Antibody variants against a Ruminococcus PII-like signaling protein

The starting design is an antibody Fv modelled against several strands and their adjoining loops on a PII-like signaling protein from Ruminococcus.

Target sequence: MFCRLYMHTSLSREGVLAILEKHFGKAKKLGLSVCSFGRFDIMIRKNNEFHAEKLRMYPDGFLYYELTAEVEIYKDIVPTMNEISKALWSAGIPTVISCDKEEELNRYIMGL

Starting design: VH: EVTLKESGPALVKPTQTLTLTCTFSGFSLDIEGSIVGWIRQPPGKALEWLANIYWSDYKSYNPSLKNRLTISKDTSKNQVVLTMTNMDPVDTATYYCARIEDSSVSVWGQGTMVTVSS VL: DIQMTQSPSSLSASVGDRVTITCLASEDFDSTVAWYQQKPGKAPKLLIYAASNLESGVPSRFSGSGSGTDYTLTISSLQPEDFATYYCQQRLMSRFTFGGGTKVEIK

Predicted starting complex, target first:
């Protein structure tokens, strides 16, 4: 399952990765920004669409958040997405998840 | 020692379905993060990725060939099976089974040559 | 769809020469590039993974570099056994793409 995360945070990509490692264990680096946690792989990037004013807009302000990530989930899709979202929200990072191919999953927004 | 070996027909007629079996040893496809894939190479041409199967039974296919490919596994036998439908002479190639680690092919099978002709 | 453009398609060089092969990705997937060596009649062999990491048992004259869309494989001092075809490969999550190959011939 392929998903995109939008994260509202002033943390760096490395700071977000550290939060995920605290919850999921040490990631294996597959490249400079691609990391594997076994059940999922994640690539965290700065959002080229970031906009400090537009990110407050409802319902689509999340598209303008500071960071994005590409996530591919290989097992236990919904539980794994919930764990990722909980880890980020618990660290004070509002996160919206958008997934391809399944309309119900594409409308699933953790922490709303 | 990790090894992979391809088996299947050396000759297939146009329109027939190709079935290839990869038998591997030295690792298990039940272990989290384990991936086995298939790659082909027409004579004198470049490598072309076909499909991967994950320990979780997650599957990925080359988009240009996805309508013709099916990958499956039998982890109790250490086997992965690739099926390719509607074979054509342009599909003549050496077919490789592969162990994938860290986004790369860490171990290749020896390959099996499949010729498609009338 | 990801595409890998590998250049040159072939080259000739002398033993001891420095050889550079380039690979351009159609999209920036940040250093998931691997490099393979294939000798005639043999399966390919992994040389470099994650753009710059040398696989165990590969001679130190091989090196990889690059980021974003531009990647290179360098052979610092070409040896007679380096006669082969070289391929780059990129991963976008679960999808793999190979470059067209570079045939290296020794003069």

Binder residues are marked VH or VL and numbered sequentially along each chain; unmarked residues are the target's. In CDR-L3, VL R91 forms a salt bridge with D41, VL M93 rests on the strand residues F2, E70 and E72, and VL S94 hydrogen-bonds to E72. CDR-H2 gathers around the loop residue Y74, CDR-L1 runs past L32, V34, M43 and R45, and VH D102 in CDR-H3 pairs with K28.

All structures and outcomes here are computed predictions, with nothing measured in a lab. Each variant is built on and compared with the template, meaning the best design so far.

What happens with VH Y54->W and VL M93->F?

Prediction: The variant comes out far ahead and becomes the template. VH W54 lies against Y74 as the tyrosine did. VL F93 keeps the methionine's partners and also reaches D41 and M43, while VL T32 loses touch with V34. A flat, rigid ring may cover these strands better than a flexible chain, though neither mutation is tested alone.

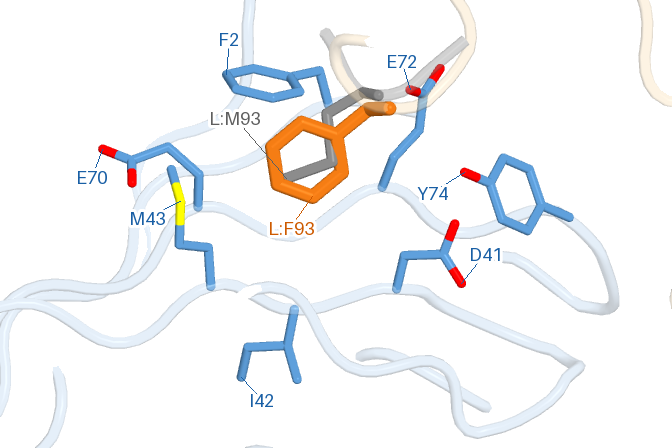
VL M93->F, with the old side chain in gray, the new in orange, and target residues including F2, D41, M43, E70 and E72 in blue. Only one of the repeated predictions is pictured each time, with dashes for its possible hydrogen bonds; only those that persist from model to model count as bonds in the text.

How does VH S56->M fare together with VL F93->W?

Prediction: This pair comes out far behind, and no reliable binding arrangement emerges. In the template, VH S56 hydrogen-bonds to the backbone of Y74 and touches K75. Methionine lacks the hydroxyl for such a bond, and tryptophan may be too large at VL position 93. Either could be responsible.

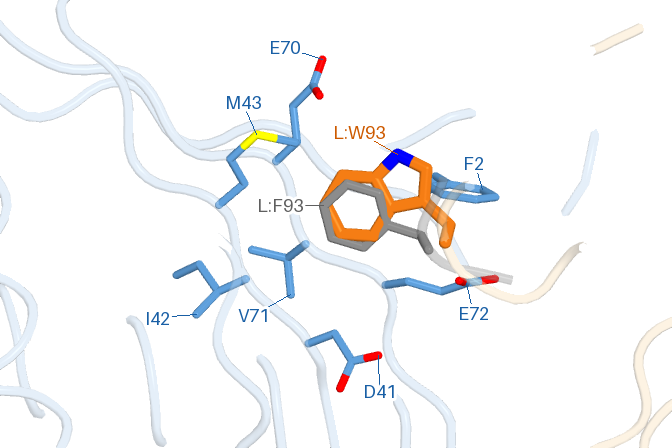
VL F93->W beside F2, D41, M43, E70 and E72.

What about VL F93->R with VL S94->M?

Prediction: The variant falls far behind and cannot be placed on the target with confidence. It gives up both the ring over F2 and M43 and the serine hydroxyl that bonds to E72. Arginine might seem suited to the acidic residues nearby, but nonpolar packing may matter more at this spot.

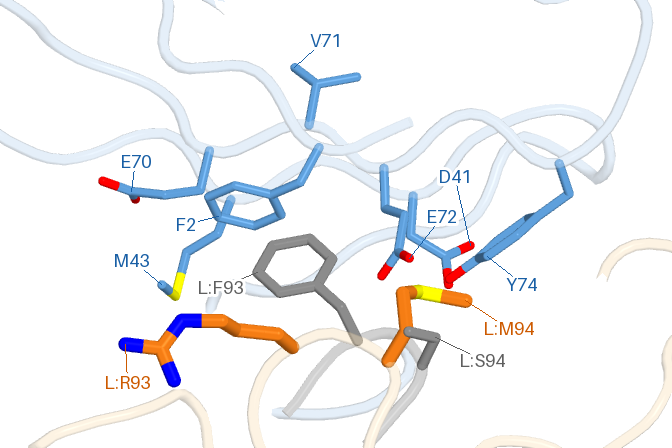
VL F93->R and VL S94->M, laid onto the template's pose near F2, M43, E70 and E72.

Where do VL S31->N and VL F93->Y leave the design?

Prediction: Far behind, with its placement uncertain. The template's VL S31 touches L32, and asparagine is bulkier. Tyrosine adds only a hydroxyl to VL F93, but burying that group without a suitable partner could be costly. The two effects cannot be separated.

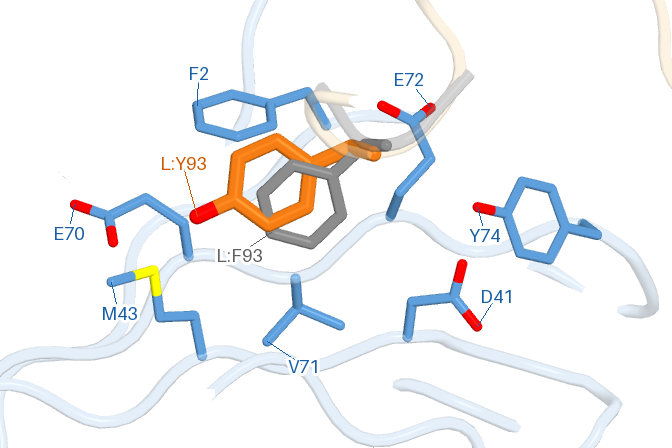
VL F93->Y among F2, D41, M43, E70 and E72.

What follows from VH Y58->M, VH D102->L, VH S103->W and VL F29->W?

Prediction: The set comes out far behind, leaving no dependable structure to inspect. In the template, VH Y58 hydrogen-bonds to E72 and the M1 backbone, VH D102 pairs with K28, VH S103 bonds to the L30 backbone, and VL F29 rests on M43. Hydrophobic replacements probably cannot make up for those polar links.

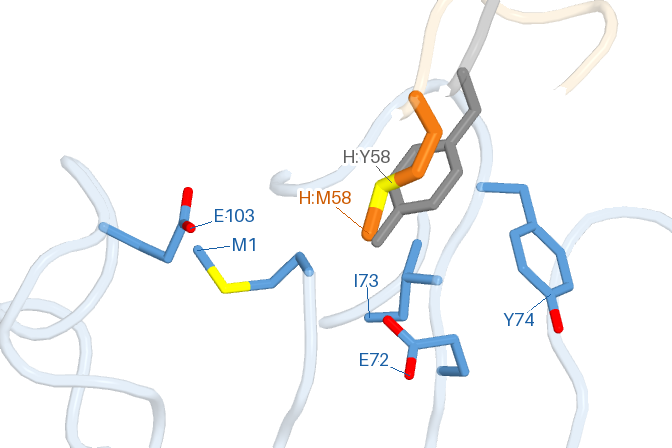
VH Y58->M near M1, E72, I73 and Y74.

How do VH D102->W and VL S94->K compare with the template?

Prediction: They come out behind. VH W102 lies against K28, L30 and S36 but forfeits the salt bridge. VL K94 only grazes E72 and Y74, where serine held E72 through both backbone and side chain. Packing of VH Y58 against E72 and VL F93 against F2 also disappears. An opposite charge near E72 seems no substitute for well-placed hydrogen bonds, although either mutation may cause the drop.

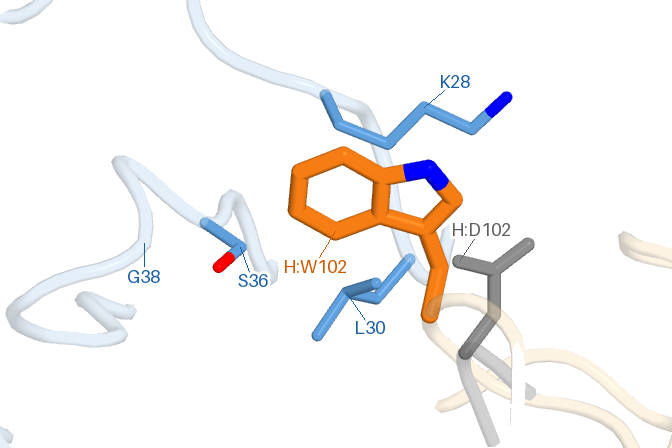
VH D102->W with K28, L30, S36 and G38.

What does VL F29->Y do alone?

Prediction: It comes out about level, so the template keeps phenylalanine. Both rings rest on M43, and the added hydroxyl gains no new partner.

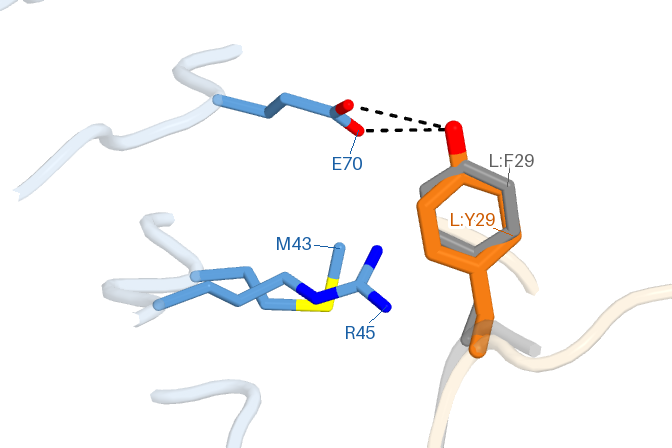
VL F29->Y next to M43, R45 and E70.

And the neighboring mutation, VL D28->S?

Prediction: Serine comes out behind. The backbone of VL D28 hydrogen-bonds to R45, whereas VL S28 hardly reaches it. Since serine has the same backbone atoms, the aspartate's negative charge may be what keeps the arginine close enough to bond.

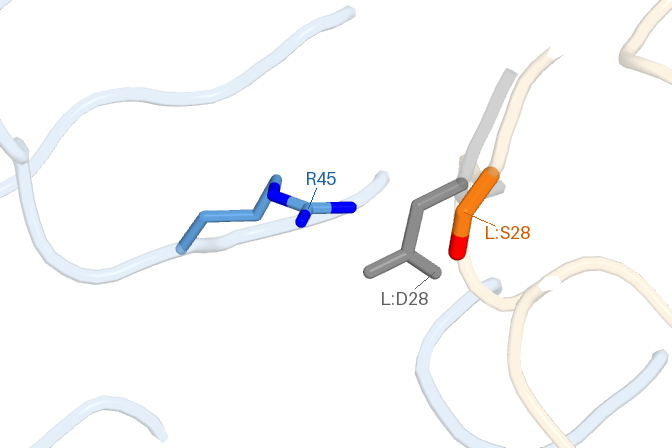
VL D28->S beside R45.

What is the effect of VH D102->R, VL D30->Y, VL R91->E and VL F93->R?

Prediction: Together they put the variant far behind, without a trustworthy pose. The salt bridges to K28 and D41 would both become meetings of like charges, a plausible cause. The variant also replaces VL D30, which hydrogen-bonds to S33, and removes the VL F93 ring from the strands.

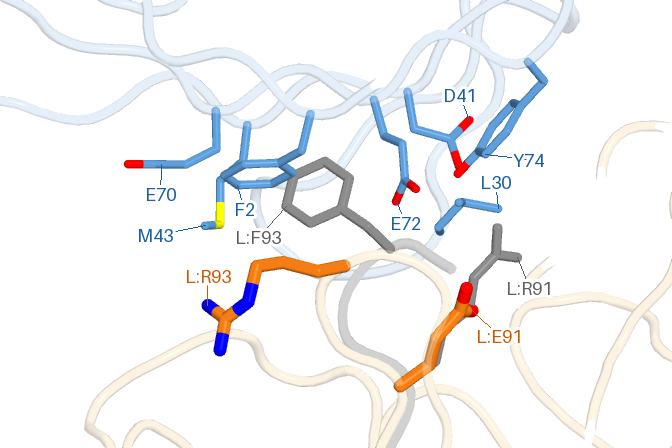
VL F93->R and VL R91->E, laid onto the template's pose near F2, D41, M43 and E72.

How does VH Y58->L fare on its own?

Prediction: This single mutation comes out far behind, and the complex is no longer modelled with confidence. Tyrosine lies against E72 and Y74 while hydrogen-bonding to E72 and the M1 backbone. Leucine is shorter and has neither ring nor hydroxyl, which suggests that hydrophobicity alone is insufficient here.

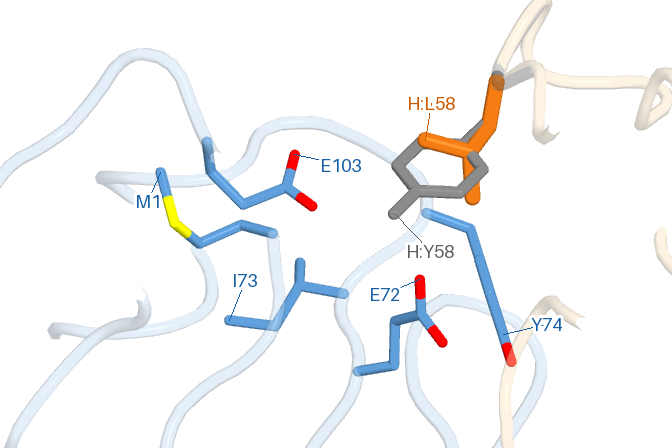
VH Y58->L, laid onto the template's pose beside M1, E72 and Y74.

What happens with VL T32->Y?

Prediction: Tyrosine comes out ahead and joins the template. Threonine only brushed L30, whereas VL Y32 lies along K29, L30 and G31 and makes a backbone-to-backbone hydrogen bond with L30. VH D102 gives up its own contact with L30. The broad ring appears to suit this loop, where glycine leaves the main chain accessible.

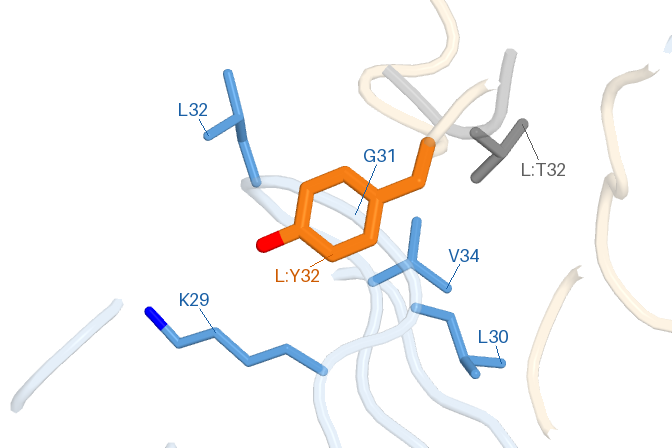
VL T32->Y alongside K29, L30, G31, L32 and V34.

What comes of VH W54->F, VL F29->Y, VL S31->V and VL A51->T?

Prediction: The combination comes out ahead, and all four mutations enter the template. VH F54 stays against Y74. VL F29, which in the preceding template had shifted to Y108 and I109, gives way to a tyrosine on M43 and R45. VL V31 meets V34, where serine only skimmed L30 and G31. VL position 51, in CDR-L2, makes no lasting contact before or after.

Elsewhere, VH E32 gains contact with G38 and VL S94 with Y74, while the hydrogen bonds from VH S103 to L30 and VL D30 to S33 disappear. Better nonpolar packing may outweigh those losses, but no single mutation can be credited.

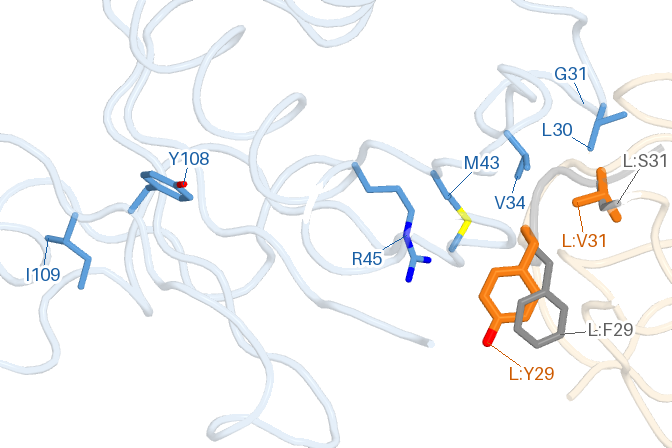
VL F29->Y and VL S31->V with V34, M43, R45, Y108 and I109.

How does the design respond to VH F54->I, VH Y58->R, VL D30->L and VL Y32->L?

Prediction: It lands far behind, with no convincing placement. Aromatic rings are removed from Y74, E72 and the loop around L30, and the aspartate against L32 is replaced too. Given the earlier result with leucine, losing VH Y58 might be enough by itself.

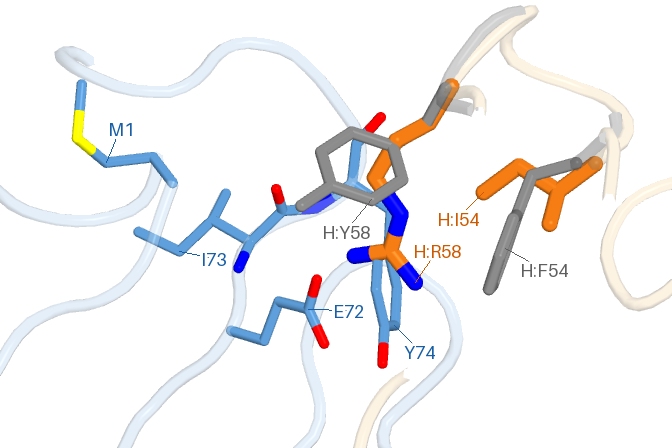
VH Y58->R and VH F54->I, laid onto the template's pose near M1, E72 and Y74.

What about VH F54->D, VH S56->R, VH D102->T and VL F93->V?

Prediction: This variant comes out far behind, and its contacts are too uncertain to read. It replaces the ring on Y74, the serine bonded to that residue's backbone, and the charged partner of K28. Valine is also probably too small for the surface VL F93 covers, which now includes I42. Any of these could contribute.

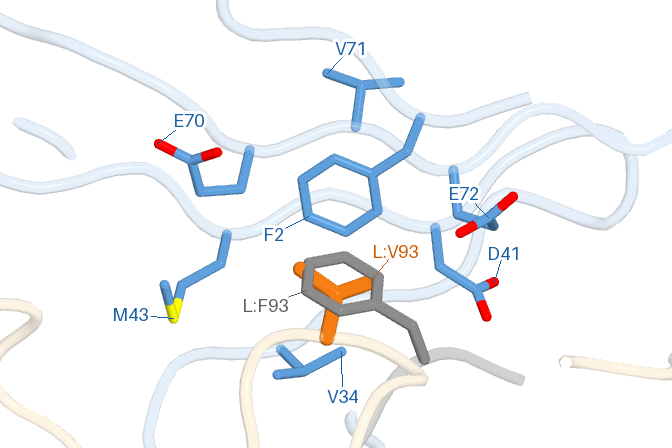
VL F93->V near F2, D41, M43, E70 and E72.

Where does VH F54->V stand as a single mutation?

Prediction: It comes out behind. Valine makes no steady contact in place of phenylalanine's packing against Y74, and VL S94 loses touch with Y74 as well. Tyrosine, tryptophan and phenylalanine all reach that residue from this position, so the length and flat face of an aromatic side chain seem to be what counts.

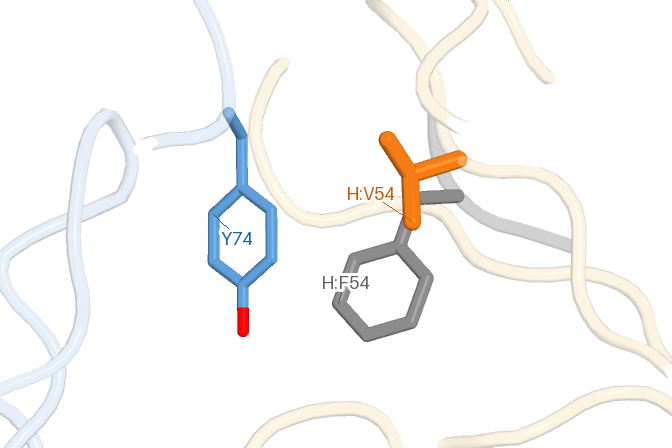
VH F54->V beside Y74.

What does VL R91->L do?

Prediction: Leucine comes out far behind. The salt bridge to D41 vanishes, and the new side chain finds no stable partner. VL F93 gains V71, but VH E32 parts from G38, VL V31 from V34 and VL S94 from Y74. Such scattered losses suggest that the long, charged arginine helps position both chains.

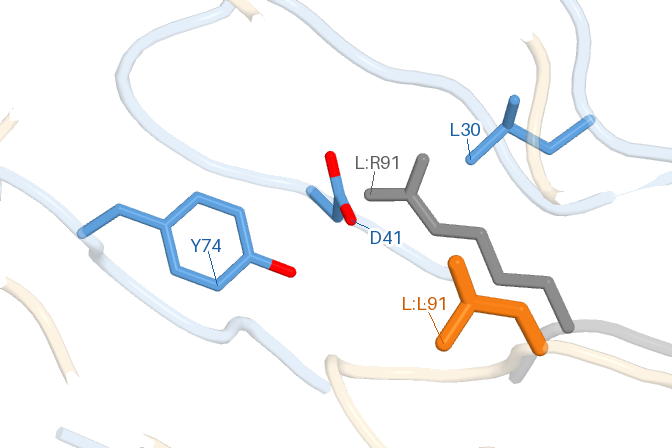
VL R91->L with L30, D41 and Y74.

How do VH E32->P and VL S94->T fare?

Prediction: The pair comes out far behind. Proline in CDR-H1 loses the glutamate's contact with G38, and VL T94 touches E72 without the serine's hydrogen bonds. VL R91 gains a hydrogen bond to Y74, but VH Y58 stops packing against E72 and VL F93 against F2. Threonine's extra methyl may crowd the site, or proline may reshape its loop.

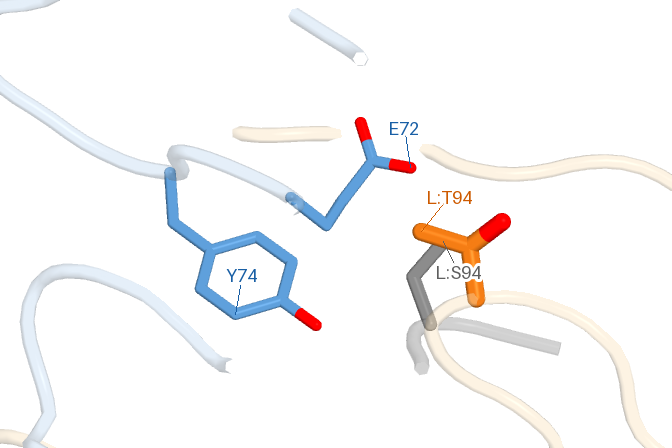
VL S94->T next to E72 and Y74.

The best design overall carries VH Y54->F, VL F29->Y, VL S31->V, VL T32->Y, VL A51->T and VL M93->F. It comes out far ahead of the start in the prediction, with a confidently modelled interface.

Final design: VH: EVTLKESGPALVKPTQTLTLTCTFSGFSLDIEGSIVGWIRQPPGKALEWLANIFWSDYKSYNPSLKNRLTISKDTSKNQVVLTMTNMDPVDTATYYCARIEDSSVSVWGQGTMVTVSS VL: DIQMTQSPSSLSASVGDRVTITCLASEDYDVYVAWYQQKPGKAPKLLIYATSNLESGVPSRFSGSGSGTDYTLTISSLQPEDFATYYCQQRLFSRFTFGGGTKVEIK

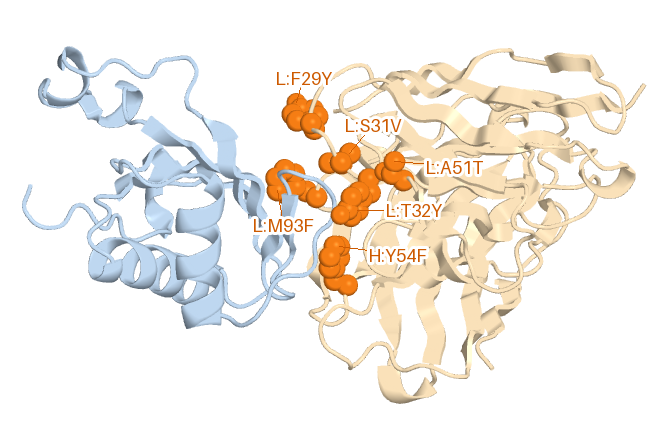
The whole final complex, with the target in pale blue, the binder in pale orange, and side chains that differ from the start as orange spheres.

Against this target, the predictions favor aromatic packing held in place by specific polar links. Single mutations give the clearest support to tyrosine at VH 58 for M1, E72 and Y74, arginine at VL 91 for D41, an aromatic ring at VH 54 for Y74, and tyrosine at VL 32 for the loop from K29 to G31. Aspartate is preferred to serine at VL 28, while VL 29 accepts phenylalanine or tyrosine.

Combined mutations point, less directly, to phenylalanine at VL 93 over the strands, serine at VL 94 for E72, serine at VH 56 for the Y74 backbone, aspartate at VH 102 for K28, and valine at VL 31 for V34. Every variant that replaces VL F93 or VL S94 comes out behind, though always with other mutations present. The predictions weigh against shrinking the interface rings to aliphatic side chains, removing or reversing the paired charges, and putting bulk where a small serine makes a hydrogen bond.